The target was the bacterial toxin HicA.

Target sequence: MPSVAKILAQMRANPSNIRYEDLAKVCEHNFGPPRTSGGSHAVFKTPWPGDPRVNIQNDHGKAKPYQVRQVLAAIEKKEAAQ

Starting nanobody, numbered sequentially rather than by an antibody scheme: EVQLLESGGGEVQPGGSLRLSCAASGFTFSSYDMSWYRQAPGKQREWVSTIFKGGVKIYAESVKGRFTISRDNAKNTLYLQMSSLRAEDTAVYYCAKENPDNTNSDDDADSWGQGTLVTVKP

Co-folded model of the target and the binder:
């Protein structure tokens, strides 16, 4: 099972072809358990109002590349506030 | 209709710099996340950088520290400042308007420009 650090490196190298379960692990590590979780999507709370939001969708086991980029942006914003 | 017109490409030597521009029209520019992509001959298009409507910027690892994305919402223009250019940066660079609903994007943006060629001489 890949670590959060390994998944983040993969996302930064190429946001395409990232597994949904891997993206969900990164989101949970950074933002806690999802507020809403269905079979096909999960929504995570951020410490700020509005954008970027953290909403991810399962597309036949893969994450959508745009949502991978939104997660990276959210992590960047969280780290910048530190 | 959405139009995205890239400019600023050209030939440079290794270590050189270029600034790409993308003039946007036909949509509310400030309401959309914007990206640069590139495609080298015989290769798949690859993501380079995204600037979100809130101002957050993210970069592919291969260009981080060398490229800077920016936008001027008053001029409806997206920029990519490229420095420390390398031969592997040779590609057609595309401006892209991202989908605001964040659905079903397989690295296919909502709209694309025609591209501007950047050639880094050997």
């Amino acid at each position: 099972m890949p670590s959060v650090a390994k998944i983040l490196a993969q996302m930064r190298a190429n946001p395409s072809n990232i597994r949904y379960e891997d993206l969900a692990k990164v989101c949970e590590h950074n933002f806690g358990p999802p507020r809403t979780s269905g079979g096909s999507h999960a929504v995570f709370k951020t410490p700020w109002p509005g954008d970027p939001r953290v909403n991810i969708q399962n597309d036949h086991g893969k994450a959508k590349p745009y949502q991978v980029r939104q997660v990276l942006a959210a992590i960047e914003k969280k780290e910048a506030a530190q | 209709e959405v139009q995205l017109l890239e400019s600023g490409g050209g030939e440079v030597q290794p270590g050189g710099s270029l600034r790409l521009s993308c003039a946007a029209s036909g949509f509310t520019f400030s309401s959309y996340d914007m990206s640069w992509y590139r495609q080298a001959p015989g290769k798949q298009r690859e993501w380079v950088s995204t600037i979100f409507k809130g101002g957050v910027k993210i970069y592919a690892e291969s260009v981080k520290g060398r490229f800077t994305i920016s936008r001027d919402n008053a001029k409806n223009t997206l920029y990519l400042q490229m420095s420390s250019l390398r031969a592997e940066d040779t590609a057609v660079y595309y401006c892209a308007k991202e989908n605001p609903d964040n659905t079903n994007s397989d690295d296919d943006a909502d709209s694309w420009g025609q591209g501007t060629l950047v050639t880094v001489k050997p």

All structures and outcomes below were predicted by a structural model, and none was verified by measurement.

In round 1, N99D+P100M was predicted to be neutral. In the binder's CDR3, Asp99 only grazed target Tyr66, as Asn99 had. Met100 rested against that ring, whereas Pro100 had made no lasting contact, and binder Asn102 settled against target Lys64. The added packing brought no evident benefit, and the starting design remained the parent sequence, the best design so far and the base for the next swaps.

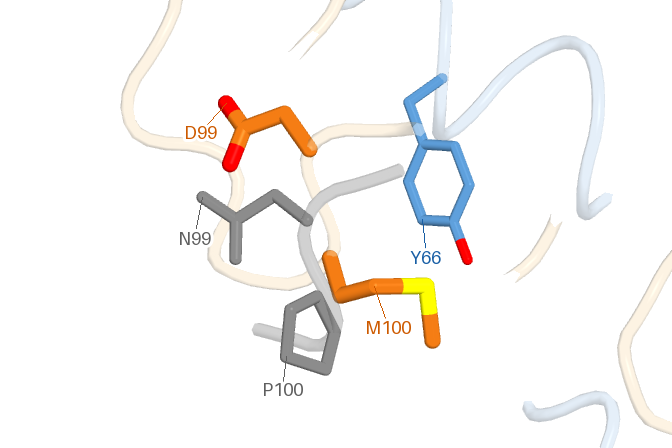
N99D+P100M beside target Tyr66, with old side chains in gray, new ones in orange and target residues in blue. Throughout, dashed lines are the polar contacts of just the one model drawn; the text goes by what most predictions agree on, which may be fewer bonds.

In round 2, T103L+N104D left predicted binding unchanged. Both original CDR3 residues had brushed target Lys64. Leu103 formed a backbone hydrogen bond to it, but Asp104 found no stable partner despite its complementary charge, and binder Asp33 stopped packing against target Tyr66. Neither swap was kept.

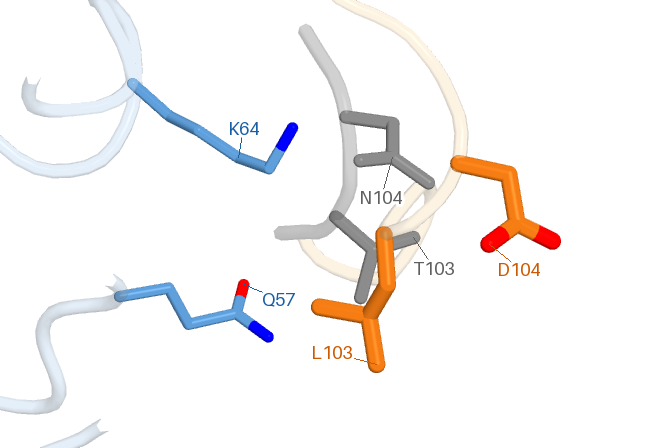
T103L+N104D near target Gln57 and Lys64.

Round 3 tried N99L+S105H, which was predicted to be strongly deleterious. Binder Asn99 and Ser105 had only skimmed target Tyr66 and Lys64, respectively, yet the variant could not be placed reliably on the target. Such light contacts did not explain so large a loss.

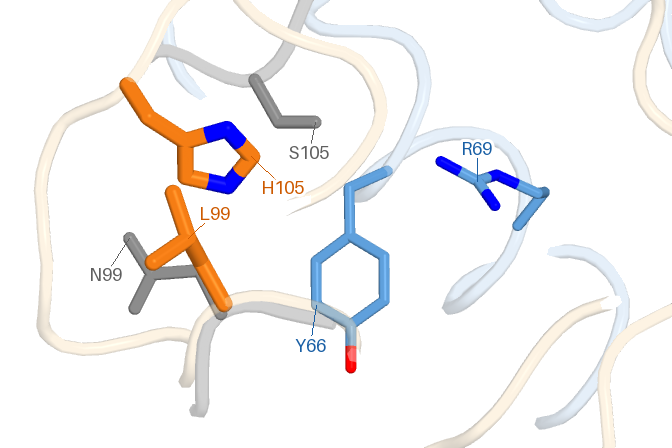
N99L+S105H laid onto the parent's pose, with target Tyr66 and Arg69.

In round 4, T50D+E98I+D108G was expected to enhance affinity. In CDR2, the hydrogen bond from Thr50 to target Arg69 became a salt bridge from Asp50. In CDR3, Ile98 gave up the bridge that Glu98 had made to the same arginine but still leaned on target Tyr66, which Gly108 now touched lightly.

Binder Asp101 and Asp106 also gained salt bridges to target Arg53 and Lys64, respectively, while some contacts were lost, including the backbone bond between binder Glu61 and target Arg12. Moving the acidic partner of Arg69 from position 98 to 50 may have suited the site, although no swap was tested alone. This variant became the parent sequence.

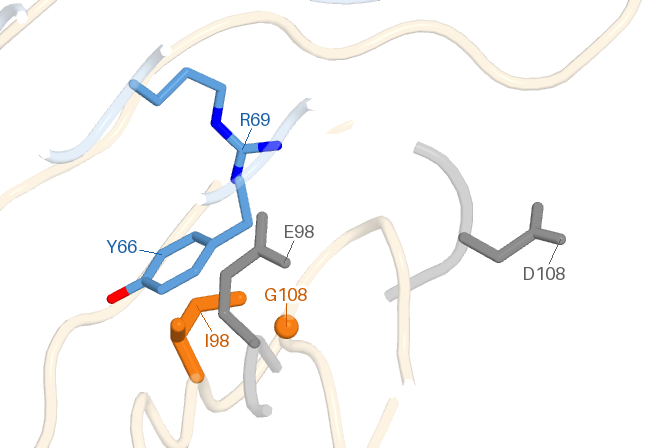
E98I+D108G beside target Tyr66 and Arg69.

With D50E+V56D in round 5, predicted binding was sharply reduced, and no trustworthy pose emerged. In the parent's CDR2, Asp50 had paired with target Arg69, and Val56 had lain against target Ala73 and Lys77. The longer glutamate may have misplaced its charge, or Asp56 may have been too polar for the helix surface at Ala73.

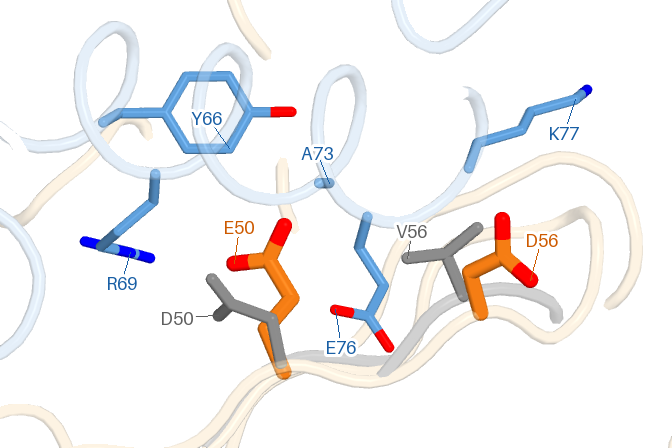
D50E+V56D laid onto the parent's pose, with target Arg69, Ala73, Glu76 and Lys77.

The round 6 variant, D50T+I98E+T103G, was predicted to bind more weakly. Target Arg69 returned to a hydrogen bond with binder Thr50 and a salt bridge with Glu98, while Gly103 lost the threonine's packing against target Gln57. The bridges from binder Asp101 and Asp106 also disappeared. This fitted a preference for Asp50 with Ile98, though the glycine could have contributed.

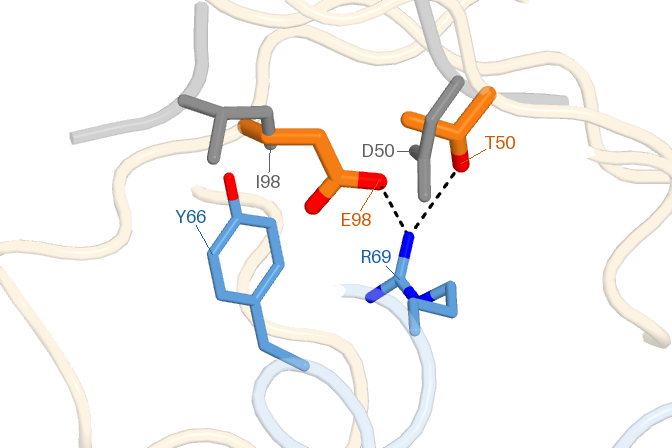
D50T+I98E beside target Tyr66 and Arg69.

In round 7, P100E+N104S was predicted to be beneficial. Binder Pro100 had by then been resting against target Arg53 and Tyr66. Glu100 kept the tyrosine contact but sat near the like charge of target Asp51, and position 104 had no stable contact before or after. These local changes did not explain the gain. It may have come from the loop settling differently, since binder Ser35 gained a hydrogen bond to target Arg69 and binder Glu61 recovered its backbone bond with target Arg12. Both swaps entered the parent sequence.

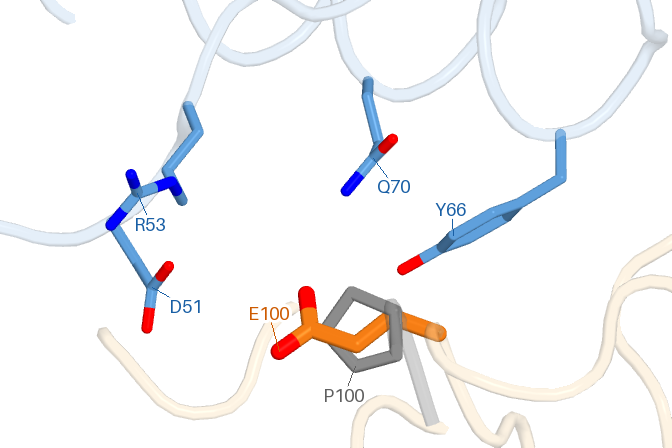
P100E among target Asp51, Arg53, Tyr66 and Gln70.

K57T+I98E, in round 8, was expected to reduce affinity greatly. Binder position 57 only grazed target Glu76 with either side chain. Glu98 stayed against target Tyr66 and bridged to Arg69, but binder Ser35 lost its bond to that arginine. With Asp50 already present, a second carboxylate may have crowded too much negative charge around one partner.

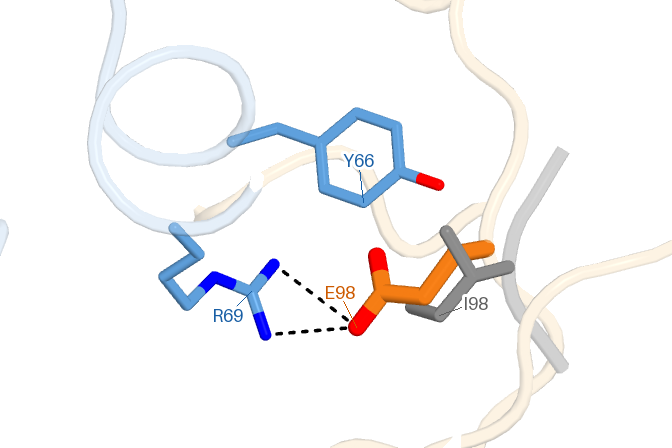
I98E beside target Tyr66 and Arg69.

In round 9, D50T+E100P was predicted to be highly damaging. Thr50 hardly reached target Arg69, and with Ile98 in place there was no glutamate to take over the salt bridge. Pro100 made a backbone hydrogen bond to target Tyr66, but binder Asp33 lost its hydrogen bond to that residue and Ile98 its packing. The bond from binder Ser35 to Arg69 went too. An arginine left without a countercharge was a plausible cause.

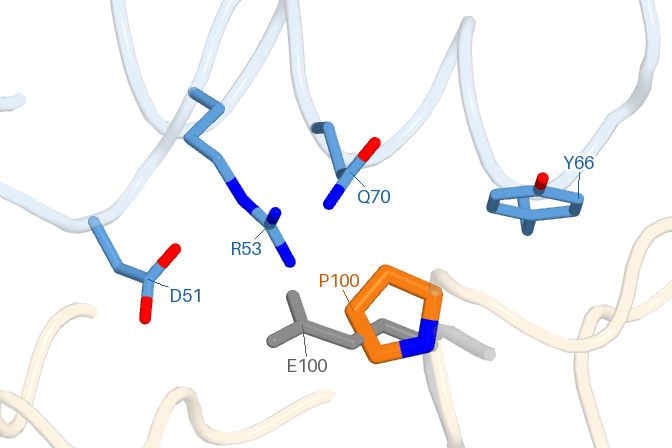
E100P among target Asp51, Arg53, Tyr66 and Gln70.

Round 10 brought V56W+E100Y, and predicted binding was reduced. Trp56 hydrogen-bonded to the backbone of target Ala73 and extended its packing to Glu76, while Tyr100 lay against target Tyr66 and Gln70. However, binder Asp33, Ser35 and Glu61 lost hydrogen bonds, and binder Asp33 and Lys53 approached like charges on the target. The bulky rings may have won local contact at the expense of the wider fit.

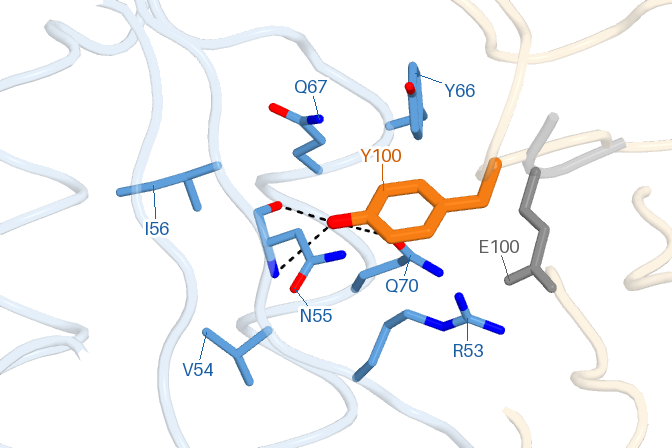
E100Y with nearby target residues, including Arg53, Tyr66 and Gln70.

In round 11, F52S+V56T+E100D was predicted to be deleterious. Binder Phe52 and Val56 had covered the target helix around Ala73. In a shifted pose, their polar replacements met the target loop at Asp51 and Pro52 instead. Asp100 gained a salt bridge to target Arg53 and new hydrogen bonds, but binder Trp47 left target Pro15 and binder Ile58 left target Leu72. The polar contacts apparently could not replace the hydrophobic ones.

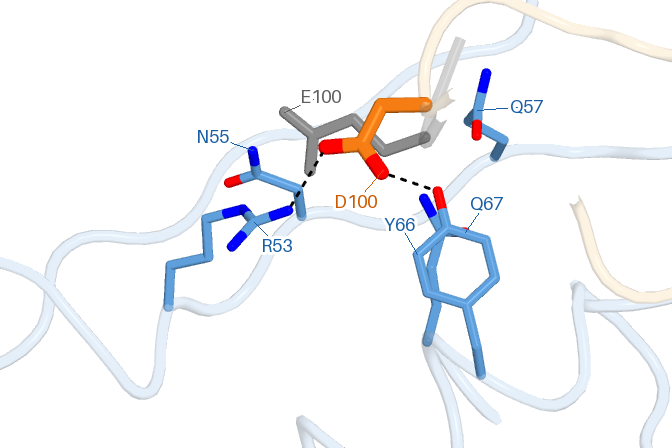
E100D near target Arg53, Gln57 and Tyr66, with the old binder laid onto the new pose.

I58V+D106E was expected to reduce affinity in round 12. In CDR2, the shorter Val58 still met target Leu72 and Ala73 but no longer Arg69, which also lost its bond to binder Ser35. In CDR3, Glu106 stayed against target Pro65 but lost the backbone hydrogen bond with Tyr66. Both swaps preserved chemical character, suggesting that side-chain length mattered at one position or both.

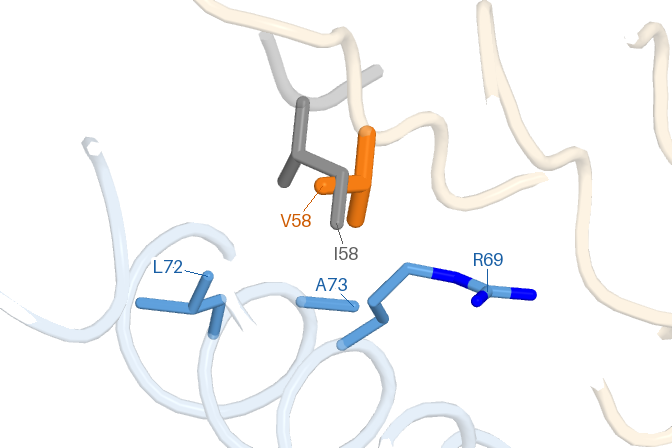
I58V beside target Arg69, Leu72 and Ala73.

In round 13, D50T+F52Y was predicted to bind far more weakly, with no dependable placement on the target. The swaps removed the charge paired with target Arg69 and added a hydroxyl to the ring that had covered target Tyr66, Gln70 and Ala73. Either could have been responsible.

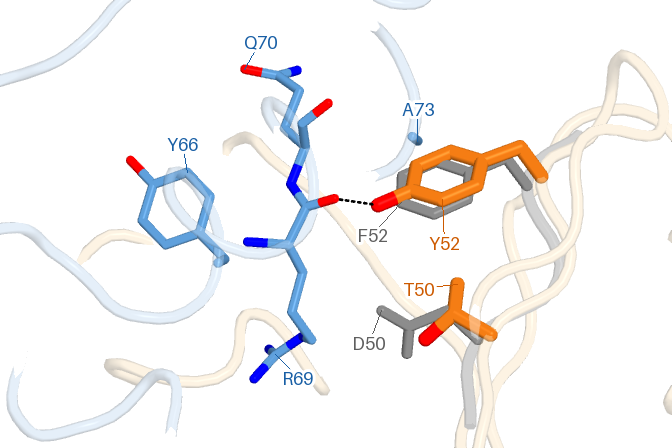
D50T+F52Y with target Tyr66, Arg69, Gln70 and Ala73.

In round 14, E100M+T103P was predicted to bind far more tightly. Met100 removed a negative charge from beside target Asp51 and lay against both Tyr66 and Gln70. Pro103 also packed against target Tyr66, whereas Thr103 had only brushed target Lys64. The tyrosine lost its hydrogen bond from binder Asp33 and its packing with Ile98, and binder Asp101 moved near target Asp51.

Nonpolar cover for Tyr66, perhaps with a loop stiffened by proline, probably outweighed these costs. Met100 had been part of a neutral pair in round 1, so any benefit from it may have depended on its neighbours. The variant became the parent sequence.

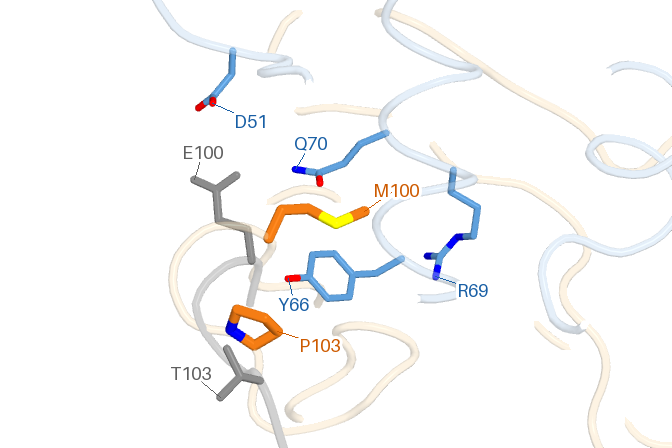
E100M+T103P among target Asp51, Tyr66, Arg69 and Gln70.

With P103A+D106K in round 15, predicted binding was greatly reduced. Ala103 lost the proline's contact with target Tyr66. Lys106 kept the packing against target Pro65 and the backbone bond with Tyr66, but could not form the salt bridge to target Lys64. Binder Ser35 also released target Arg69. Both the lost ring contact and the reversed charge may have mattered.

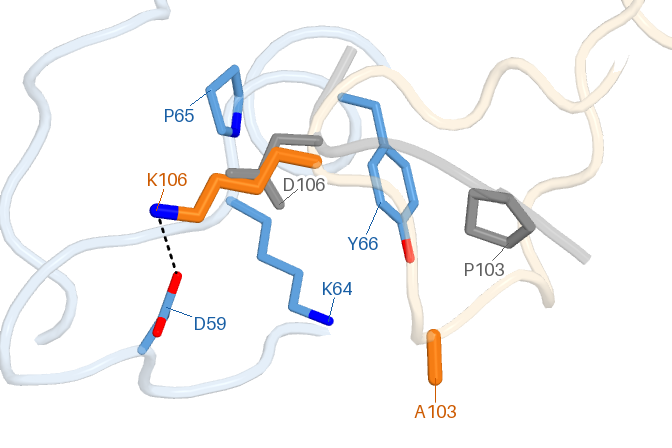
P103A+D106K near target Asp59, Lys64, Pro65 and Tyr66.

Round 16 tested F52Y+D106P, which was predicted to be strongly deleterious. Tyr52 hydrogen-bonded to the backbone of target Arg69 and stayed on Ala73, but neither it nor binder Met100 now packed against target Gln70. Pro106 retained the contacts with target Pro65 and Tyr66 while losing the bridge to Lys64. The new hydrogen bond apparently did not make up for these losses.

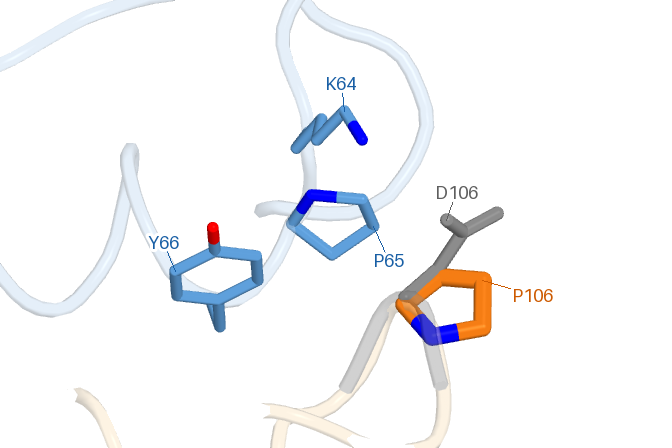
D106P beside target Lys64, Pro65 and Tyr66.

In round 17, D50T+I98E was expected to reduce affinity substantially. Thr50 again hydrogen-bonded to target Arg69, and Glu98 supplied the salt bridge. Binder Asp33 and Phe52 regained contacts with target Tyr66, while Met100 slipped off target Gln70. With no third swap involved, this was the clearest sign that the source of the arginine's countercharge probably mattered, though it did not separate the two positions.

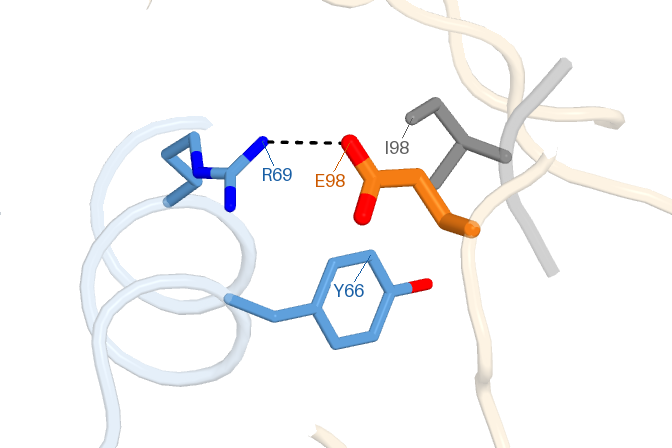
I98E with target Tyr66 and Arg69.

F52D+P103S, in round 18, was predicted to be severely damaging, and the variant had no reliable pose. Binder Phe52 had covered target Gln70 and Ala73, and Pro103 had rested on target Tyr66. Small polar side chains presumably could not supply that packing, and the parent sequence was retained.

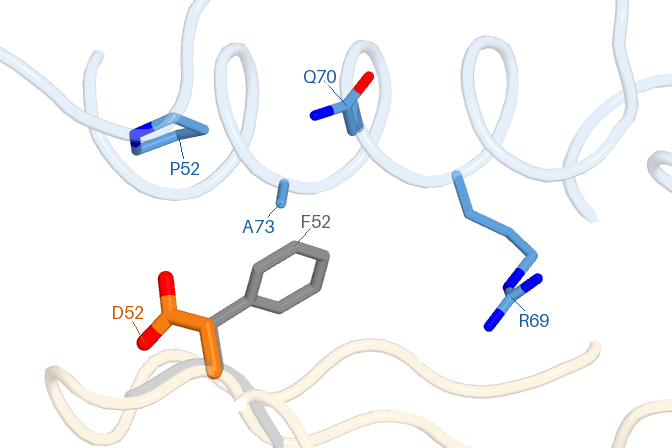
F52D laid onto the parent's pose, with target Pro52, Arg69, Gln70 and Ala73.

The best design overall came from round 14. It carried T50D+E98I+P100M+T103P+N104S+D108G relative to the start and was predicted to bind far more tightly, with a confidently modelled interface.

Final sequence: EVQLLESGGGEVQPGGSLRLSCAASGFTFSSYDMSWYRQAPGKQREWVSDIFKGGVKIYAESVKGRFTISRDNAKNTLYLQMSSLRAEDTAVYYCAKINMDNPSSDDGADSWGQGTLVTVKP

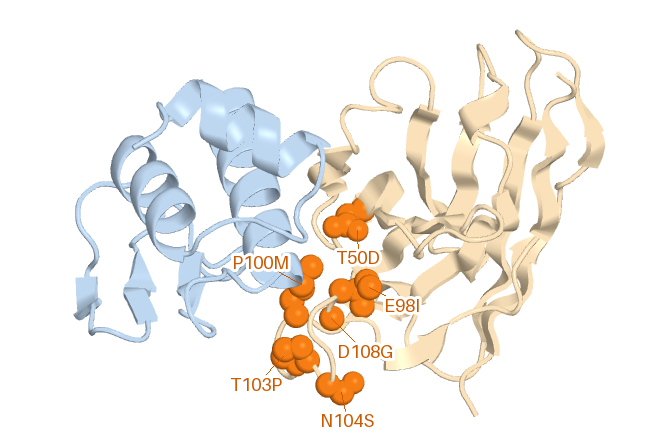
The whole final complex, with the target in pale blue, the binder in pale orange and side chains that differ from the start as orange spheres.

Taken together, the predictions favored a binder built around target Arg69 and the helix face running from Tyr66 to Lys77. Because swaps always came in groups, the preferences at single positions remained inferences. The arginine was best served by a salt bridge from binder Asp50, hydrogen bonds from Ser35 and Tyr37, and packing from Trp47 and Ile58, with nonpolar isoleucine at position 98.

Along the helix, the favored binder side chains were hydrophobic: Phe52, Val56 and Ile58 around target Ala73, and Met100 and Pro103 over target Tyr66. The target's loops took complementary charges, with binder Lys53 facing target Asp51, binder Asp101 facing target Arg53, and binder Asp106 facing target Lys64.

The predictions disfavored variants that replaced binder Asp50, returned glutamate to position 98, exchanged Phe52 even for tyrosine, made position 56 polar or bulky, shortened Ile58, or gave up Pro103 or Asp106. Extra hydrogen bonds and salt bridges were poor guides to predicted affinity when they came with a loss of packing along the helix.